# Shaping a minibinder against a Nocardioides AbiEi domain protein

The starting design is a 64-residue minibinder with three helices, and its target is an AbiEi antitoxin C-terminal domain-containing protein from Nocardioides. All structures and binding effects described here are predicted by computer, not measured in a laboratory.

Target sequence: MTLSVTDEVARLYRPDCPVEFIAVSDFKARILADPTWPLACATRYLAARPSAWDLDCLAKRGDIAEDLLTEAAIKGYRRTPPGLARARYLQLPFLSTDTLRSLSDSNELELRVALRHPQCPEQIVTRCLTSPRAAVRWSALRAVRRRRLPIDSAYIRAAADLPMTESAGGPTTGYRRRVESVAKQILESR

Starting binder: MSKEKLKKIFNLVLAFKEEYGLTSEQVLKVFKKLYEKFKDKDFTSDELQRYGLKQVLDILDEDD

Computed backbone of the complex, before any changes:
């Protein structure tokens, strides 16, 4: 027997609804972000290993303590193997600069994801400007330009001048030329 | 390429669209790159995700 949409949603809001029913529901995003869904239920869901996307939804409620969201994000990041799912934690808008710094021991793709975060620490950006990997340097230079970071021109020149490798795990996409071009644009604009 | 492989690629590209706010044009670019890379190859979920994320980042950094 199939419940109506209204009945299915009402059942998911019940305090005794198992977390796993919510986790696989088409209504998950609506429920997780809804501040009328009881805080005790949201807290129970938070304790049940939420994904980065789940945490983004829960944060939209506005009534969950930021420390609790941060703890869940750190745990989720650390338990997740390197890759897209792990990198998604670095984009969570509630993460502080200090938390991002402590999580950024990552590979090329994770560094590039972190470099797109509007609050990526300048120290990480500066370190990535001299990465041996051209793709990381390119993303770092784009972050400098996009955010208008006041990073010393010596680092921008180093990014263009130091030896670099073109690719991680695939055919060359012309990252070296892009690094040289963006670095020149930044220096000329100063 | 099997329909199952195409469905995996399509679903991943839709996930990227939502997560990174890709335009329809960017979605097509990512899909084409994934299709060309894997049409004649077996792949793991990790390989697909990592290559796809690389394409998304390249497009976003180029278009910024």
């Amino acid at each position: 027997m199939t419940l109506s949409v209204t009945d299915e949603v009402a059942r998911l809001y019940r305090p005794d609804c198992p977390v796993e029913f919510i986790a696989v529901s088409d209504f998950k995003a609506r429920i997780l972000a809804d501040p009328t869904w009881p805080l005790a239920c949201a807290t129970r869901y938070l304790a049940a290993r939420p994904s980065a996307w789940d945490l983004d939804c829960l944060a939209k409620r506005g009534d969950i303590a930021e420390d609790l969201l941060t703890e869940a994000a750190i745990k989720g990041y650390r338990r997740t193997p390197p890759g897209l799912a792990r990198a998604r934690y670095l984009q969570l808008p509630f993460l502080s600069t200090d938390t991002l710094r402590s999580l950024s021991d990552s590979n090329e793709l994770e560094l590039r994801v972190a470099l797109r975060h509007p609050q990526c620490p300048e120290q990480i950006v500066t370190r990535c400007l001299t990465s041996p990997r051209a793709a990381v340097r390119w993303s770092a230079l784009r972050a400098v330009r996009r955010r208008r970071l006041p990073i010393d021109s010596a680092y921008i020149r180093a990014a263009a001048d130091l030896p670099m490798t073109e690719s991680a795990g695939g055919p060359t996409t012309g990252y070296r030329r892009r690094v040289e071009s963006v670095a020149k644009q930044i220096l000329e604009s100063r | 390429m099997s329909k199952e492989k195409l469905k995996k690629i399509f679903n991943l590209v839709l996930a990227f669209k939502e997560e990174y706010g890709l335009t329809s044009e960017q979605v097509l670019k990512v899909f084409k790159k994934l299709y060309e890379k894997f049409k004649d190859k077996d792949f793991t979920s990790d390989e697909l995700q990592r290559y796809g994320l690389k394409q998304v980042l390249d497009i976003l950094d180029e278009d910024d």

The binder sits on the target by its third helix. Its R50, L53, K54 and L57 gather around target L109, with both leucines also reaching V113, while L60 rests on target R116. Its acidic end (D58, D61, E62 and D64) forms salt bridges with target R112, R116, R146 and R178.

Each variant makes one substitution in the template, meaning the best design so far, and is compared with it.

## 1. E19A

Is predicted binding preserved in the E19A variant? Preserved and improved. In helix 1, E19 has no lasting contact with the target, whereas the backbone of A19 hydrogen-bonds to target Q91. The smaller side chain probably lets the helix settle closer. This variant becomes the template.

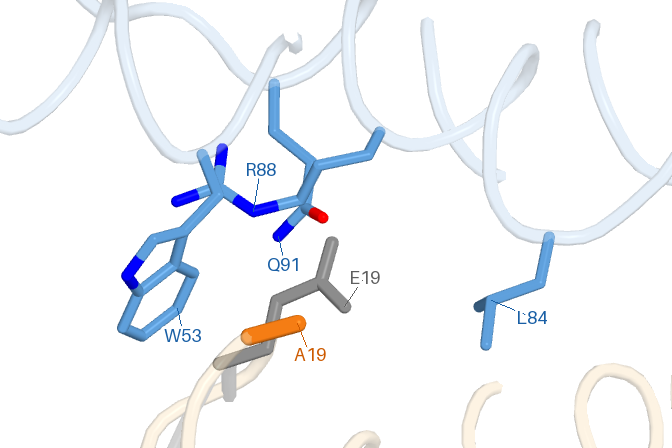
E19A beside target W53, L84, R88 and Q91, with the old side chain gray, the new one orange and target residues blue. These views use one predicted model apiece and draw its polar contacts as dashes; the text counts only contacts that most of the models share.

## 2. F16W

Up, down or flat: predicted binding after F16W? Down, sharply. F16, in helix 1, rests against target L84, but tryptophan finds no stable contact and the binder shifts. A19 and Y20 lose target Q91, and K54 loses its hydrogen bond to target Y175, although D61 gains contacts with target Y175 and R178. The larger ring seems not to fit.

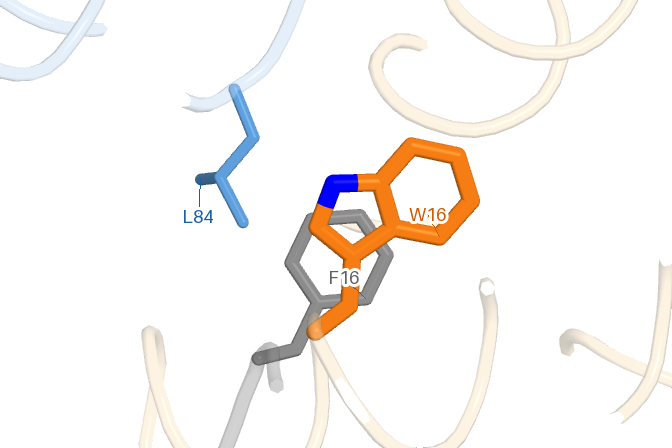
F16W and target L84.

## 3. E62R

A colleague expects E62R to bind more poorly than the template; does the prediction agree? Yes, it does. Both side chains touch target W138 from helix 3, but glutamate forms a salt bridge with target R178, while arginine puts a positive charge beside it. Trading attraction for repulsion is the likely cost.

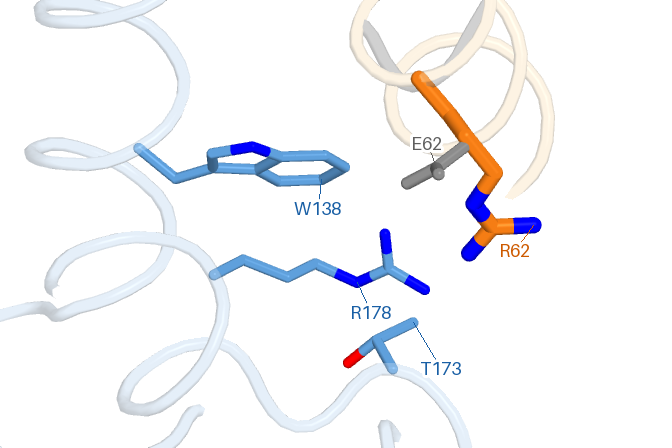
E62R with target W138, T173 and R178.

## 4. L57N

Is the L57N variant predicted to be a tighter or a looser binder? Far looser. L57, midway along helix 3, nestles against target R112 and V113. With asparagine, the binder cannot be placed reliably, so there are no new contacts to compare. A shorter, polar side chain presumably makes a poor partner for valine and the carbon stem of arginine.

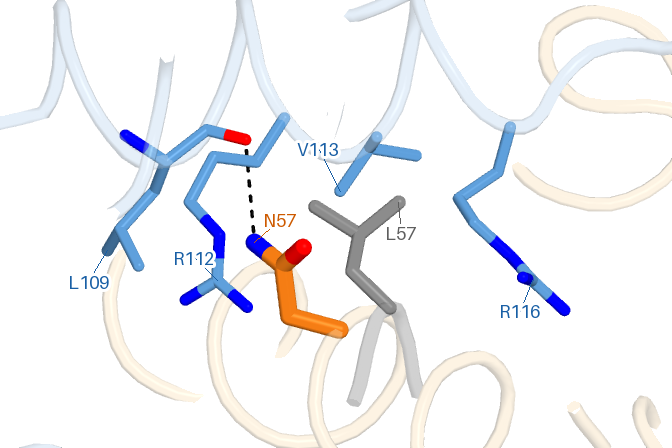
L57N among target L109, R112, V113 and R116.

## 5. L12E

True or false: L12E weakens predicted binding. True. L12, in helix 1, only grazes target L84, and glutamate just brushes L84 and R88 without forming a salt bridge. Binder L53 even gains a contact with target L84, so the contacts do not explain the decline.

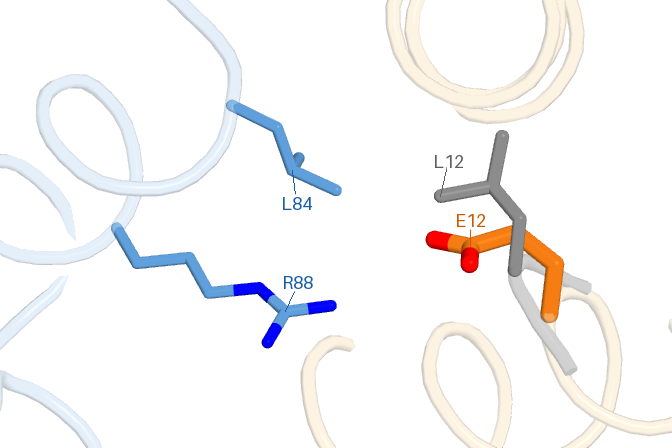
L12E near target L84 and R88.

## 6. Y20F

Imagine a binder that differs from the template only by Y20F: how would its computed affinity compare? It is higher. Y20, in helix 1, leans on target Q91 and hydrogen-bonds to it. Phenylalanine gives up that bond but stays against Q91 and also reaches target V113. Elsewhere, binder L53 leaves V113 and D64 gains a contact with target R142. A ring without a hydroxyl may better suit the nonpolar valine. The template now carries E19A and Y20F.

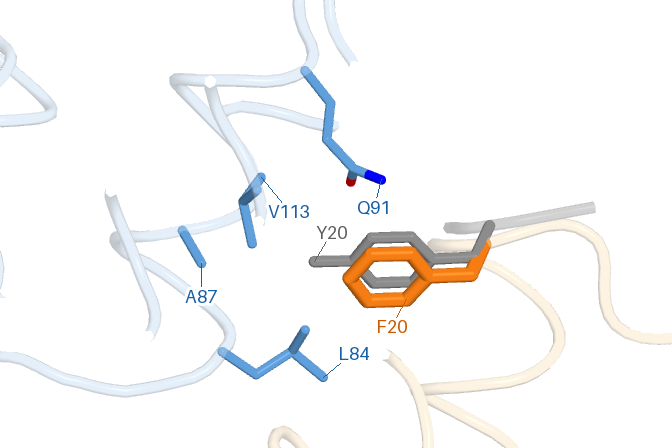
Y20F with target L84, A87, Q91 and V113.

## 7. D61E

Does predicted binding survive D61E? Yes, essentially unchanged. D61, late in helix 3, forms salt bridges with target R112 and R116, touches W138, and hydrogen-bonds to S139 and, through its backbone, R142. The longer glutamate keeps most of this, exchanging the R112 bridge for bridges to R142 and R146. With so many arginines nearby, either acid apparently finds partners. The template keeps D61.

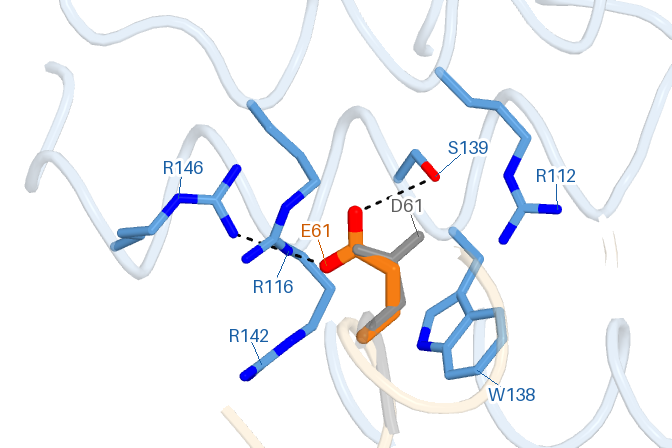
D61E amid target R112, R116, W138, S139, R142 and R146.

## 8. L57A

Does L57A send predicted binding up, send it down or leave it flat? It goes steeply down. Leucine spans target L109, R112 and V113 in the current template, but alanine reaches only R112. Binder Q49 also loses its hydrogen bond to the backbone of target L84, and new helix 1 contacts with target L84 and R88 do not compensate. Together with L57N, this suggests the position needs both bulk and nonpolar character.

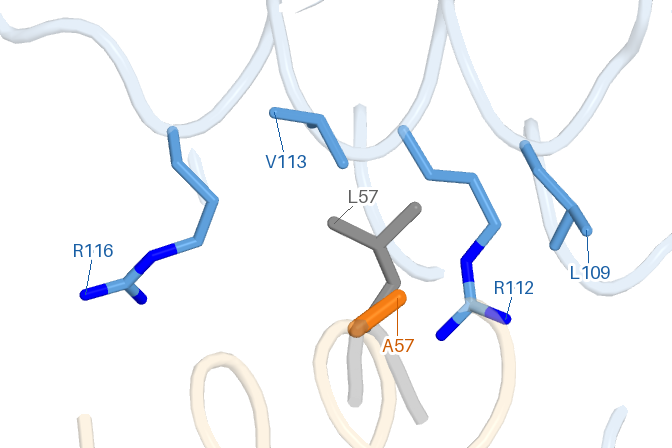
L57A facing target L109, R112, V113 and R116.

## 9. D58E

Would a colleague be correct that D58E lowers predicted binding? Yes, and by a lot. From helix 3, D58 forms a salt bridge with target R112, lies against W138 and Y175, and hydrogen-bonds to Y175. Glutamate exchanges all of that for a bridge to target R178, and binder D61 loosens its hold on target S139 and R142. Since the charge is the same, the extra length is the likely problem.

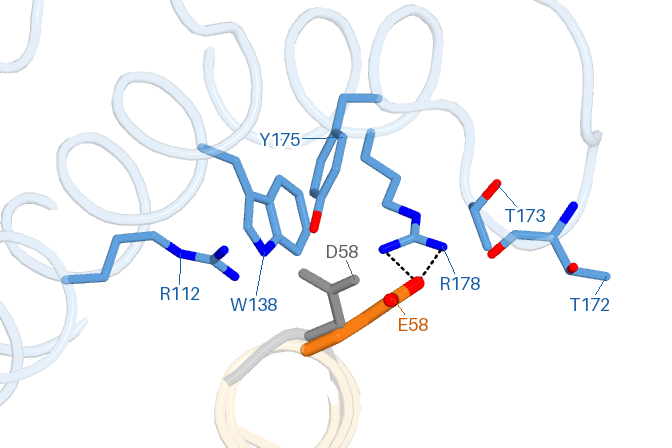
D58E with target R112, W138, Y175 and R178.

## 10. D46F

Tighter or looser: what is predicted for D46F? Much looser. D46, early in helix 3, skims P82 in a target loop, and phenylalanine presses against it. Binder F20 and L53 also gain contacts, with target L84 and V113 respectively, while D64 slips off the side of target R142. These changes leave the drop unexplained, though losing an acid near the start of a helix can destabilize it.

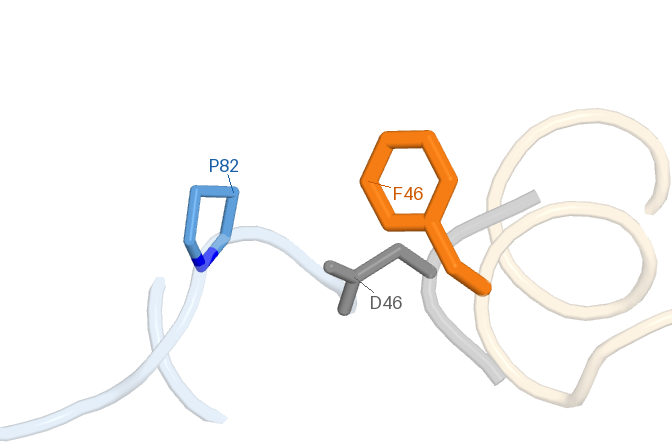
D46F next to target P82.

## 11. R50W

True or false: R50W is predicted to make a weaker binder. True. R50, in helix 3, lies against target L109. Tryptophan keeps that contact and adds target P82, G83 and N107, so the contact pattern offers no clear reason. Covering more surface need not mean fitting better.

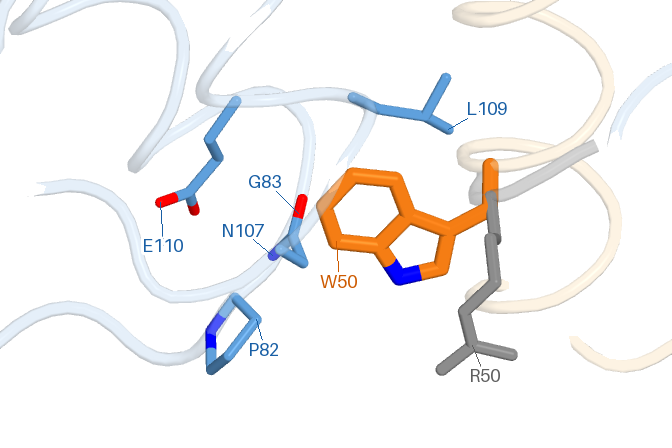
R50W with target P82, G83, N107 and L109.

## 12. A19L

Suppose the only change is A19L: what happens to the modelled affinity? It falls markedly. Leucine touches target L84 and R88, but the backbone hydrogen bond from A19 to target Q91 disappears. Neither glutamate nor leucine makes that bond here, which suggests that a larger side chain holds helix 1 away from Q91.

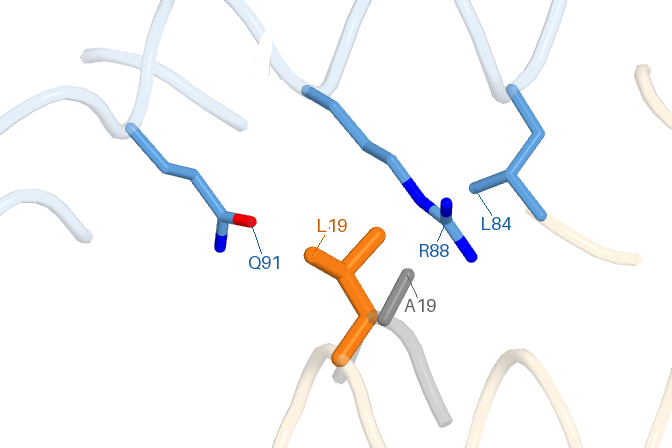
A19L beside target L84, R88 and Q91.

## 13. D61Y

Is predicted binding preserved with D61Y? No, it is reduced. Tyrosine touches the same target residues as aspartate and hydrogen-bonds to the backbone of R112 and R116, but it cannot form their salt bridges. Binder D58 also loses target W138. Because glutamate is tolerated here, negative charge appears to be what matters.

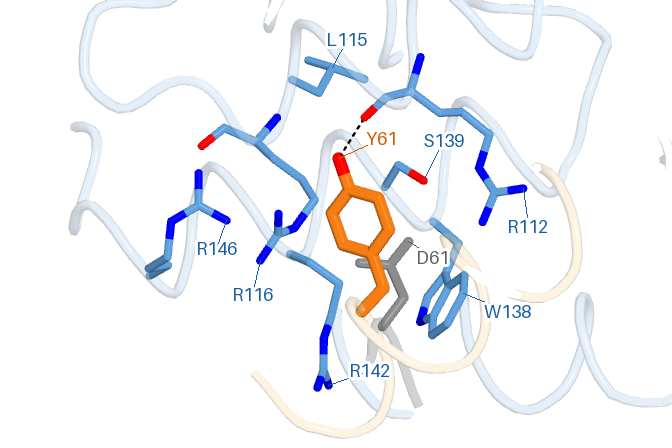
D61Y among target R112, R116, W138, S139 and R142.

## 14. Q49E

Up, down or flat: computed binding after Q49E? Flat. Glutamine and glutamate at this helix 3 position both hydrogen-bond to the backbone of target L84. Either can offer an oxygen to a backbone amide, which may be why the charge makes little difference. The template keeps Q49.

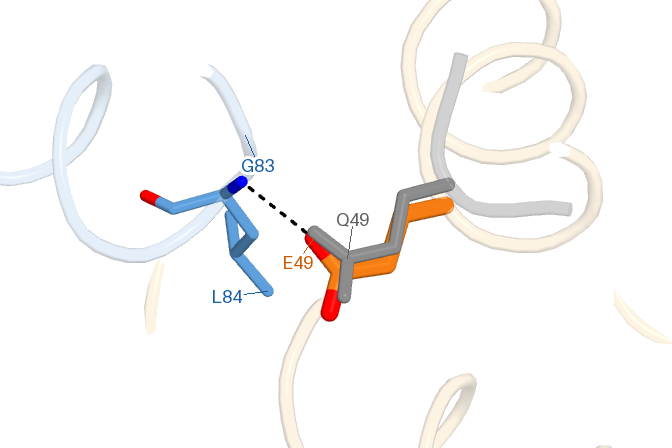
Q49E with target G83 and L84.

## 15. F16L

A colleague suspects that F16L weakens binding; is that the prediction? No, the two come out comparable. Leucine sits against target L84 just as phenylalanine does, and binder D64 losing a contact with target R142 has no evident cost. Given F16W, the position seems to suit a nonpolar side chain smaller than tryptophan, aromatic or not. The template keeps F16.

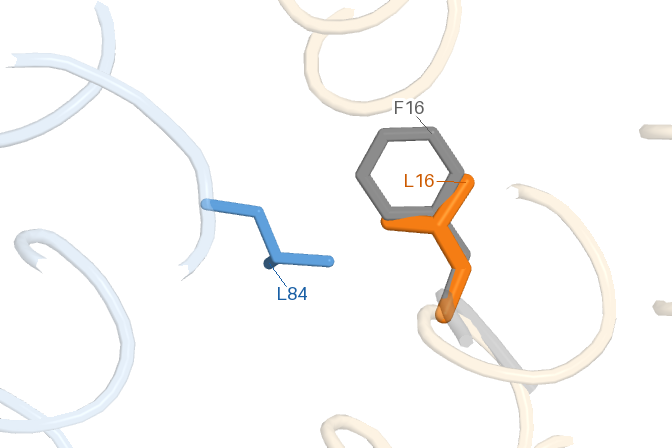
F16L against target L84.

## 16. K33D

Is K33D expected to bind more tightly or more loosely? Neither; it roughly matches the template. K33, in helix 2, has no persistent target contact, and aspartate picks up one with target P171. The position is probably too peripheral for the charge reversal to matter. The template keeps K33.

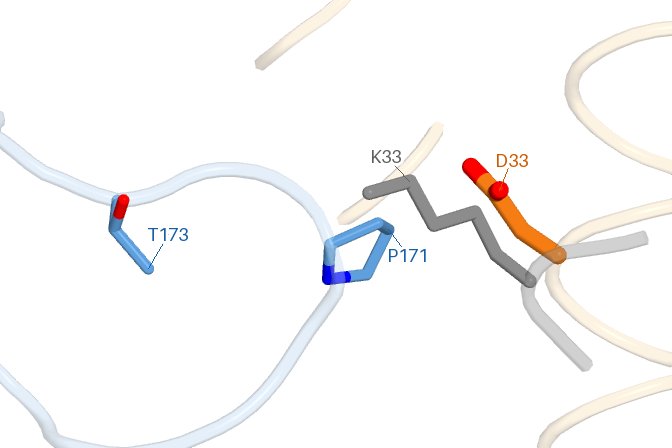
K33D near target P171 and T173.

## What this target wants

The best design carries E19A and Y20F. It is predicted to bind far better than the starting design, and its interface is modelled with confidence.

Final binder: MSKEKLKKIFNLVLAFKEAFGLTSEQVLKVFKKLYEKFKDKDFTSDELQRYGLKQVLDILDEDD

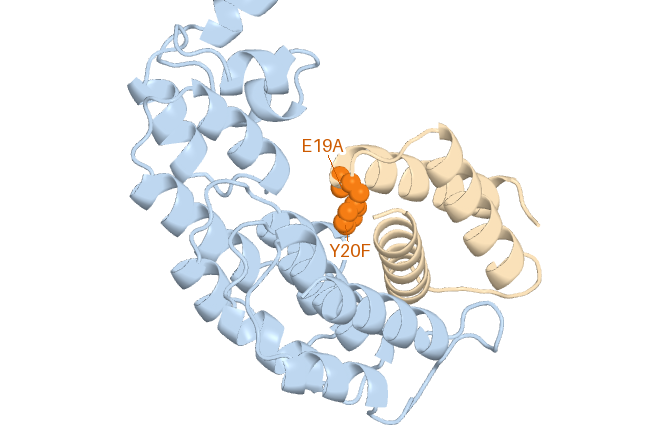
The final complex, with the target pale blue, the binder pale orange and the side chains that differ from the start as orange spheres.

The predictions favor a third helix that pairs a nonpolar anchor with an acidic end. Binder position 57 needs a side chain like leucine to cover target L109, R112 and V113. Position 58 favors aspartate specifically, for target R112 and Y175, while position 61 accepts either acid among the target's arginines. Position 62 favors glutamate opposite target R178, and position 49 takes glutamine or glutamate for the backbone of target L84.

In helix 1, the predictions favor a close fit: alanine at 19 so that its backbone reaches target Q91, phenylalanine at 20 against target Q91 and V113, and phenylalanine or leucine at 16 against target L84.

They argue against shrinking L57 or making it polar, lengthening D58, removing the negative charge at 61 or 62, and placing an acid at 12. They also disfavor tryptophan at 16 or 50, leucine at 19 and phenylalanine at 46, even where the bulkier residue touches more of the target.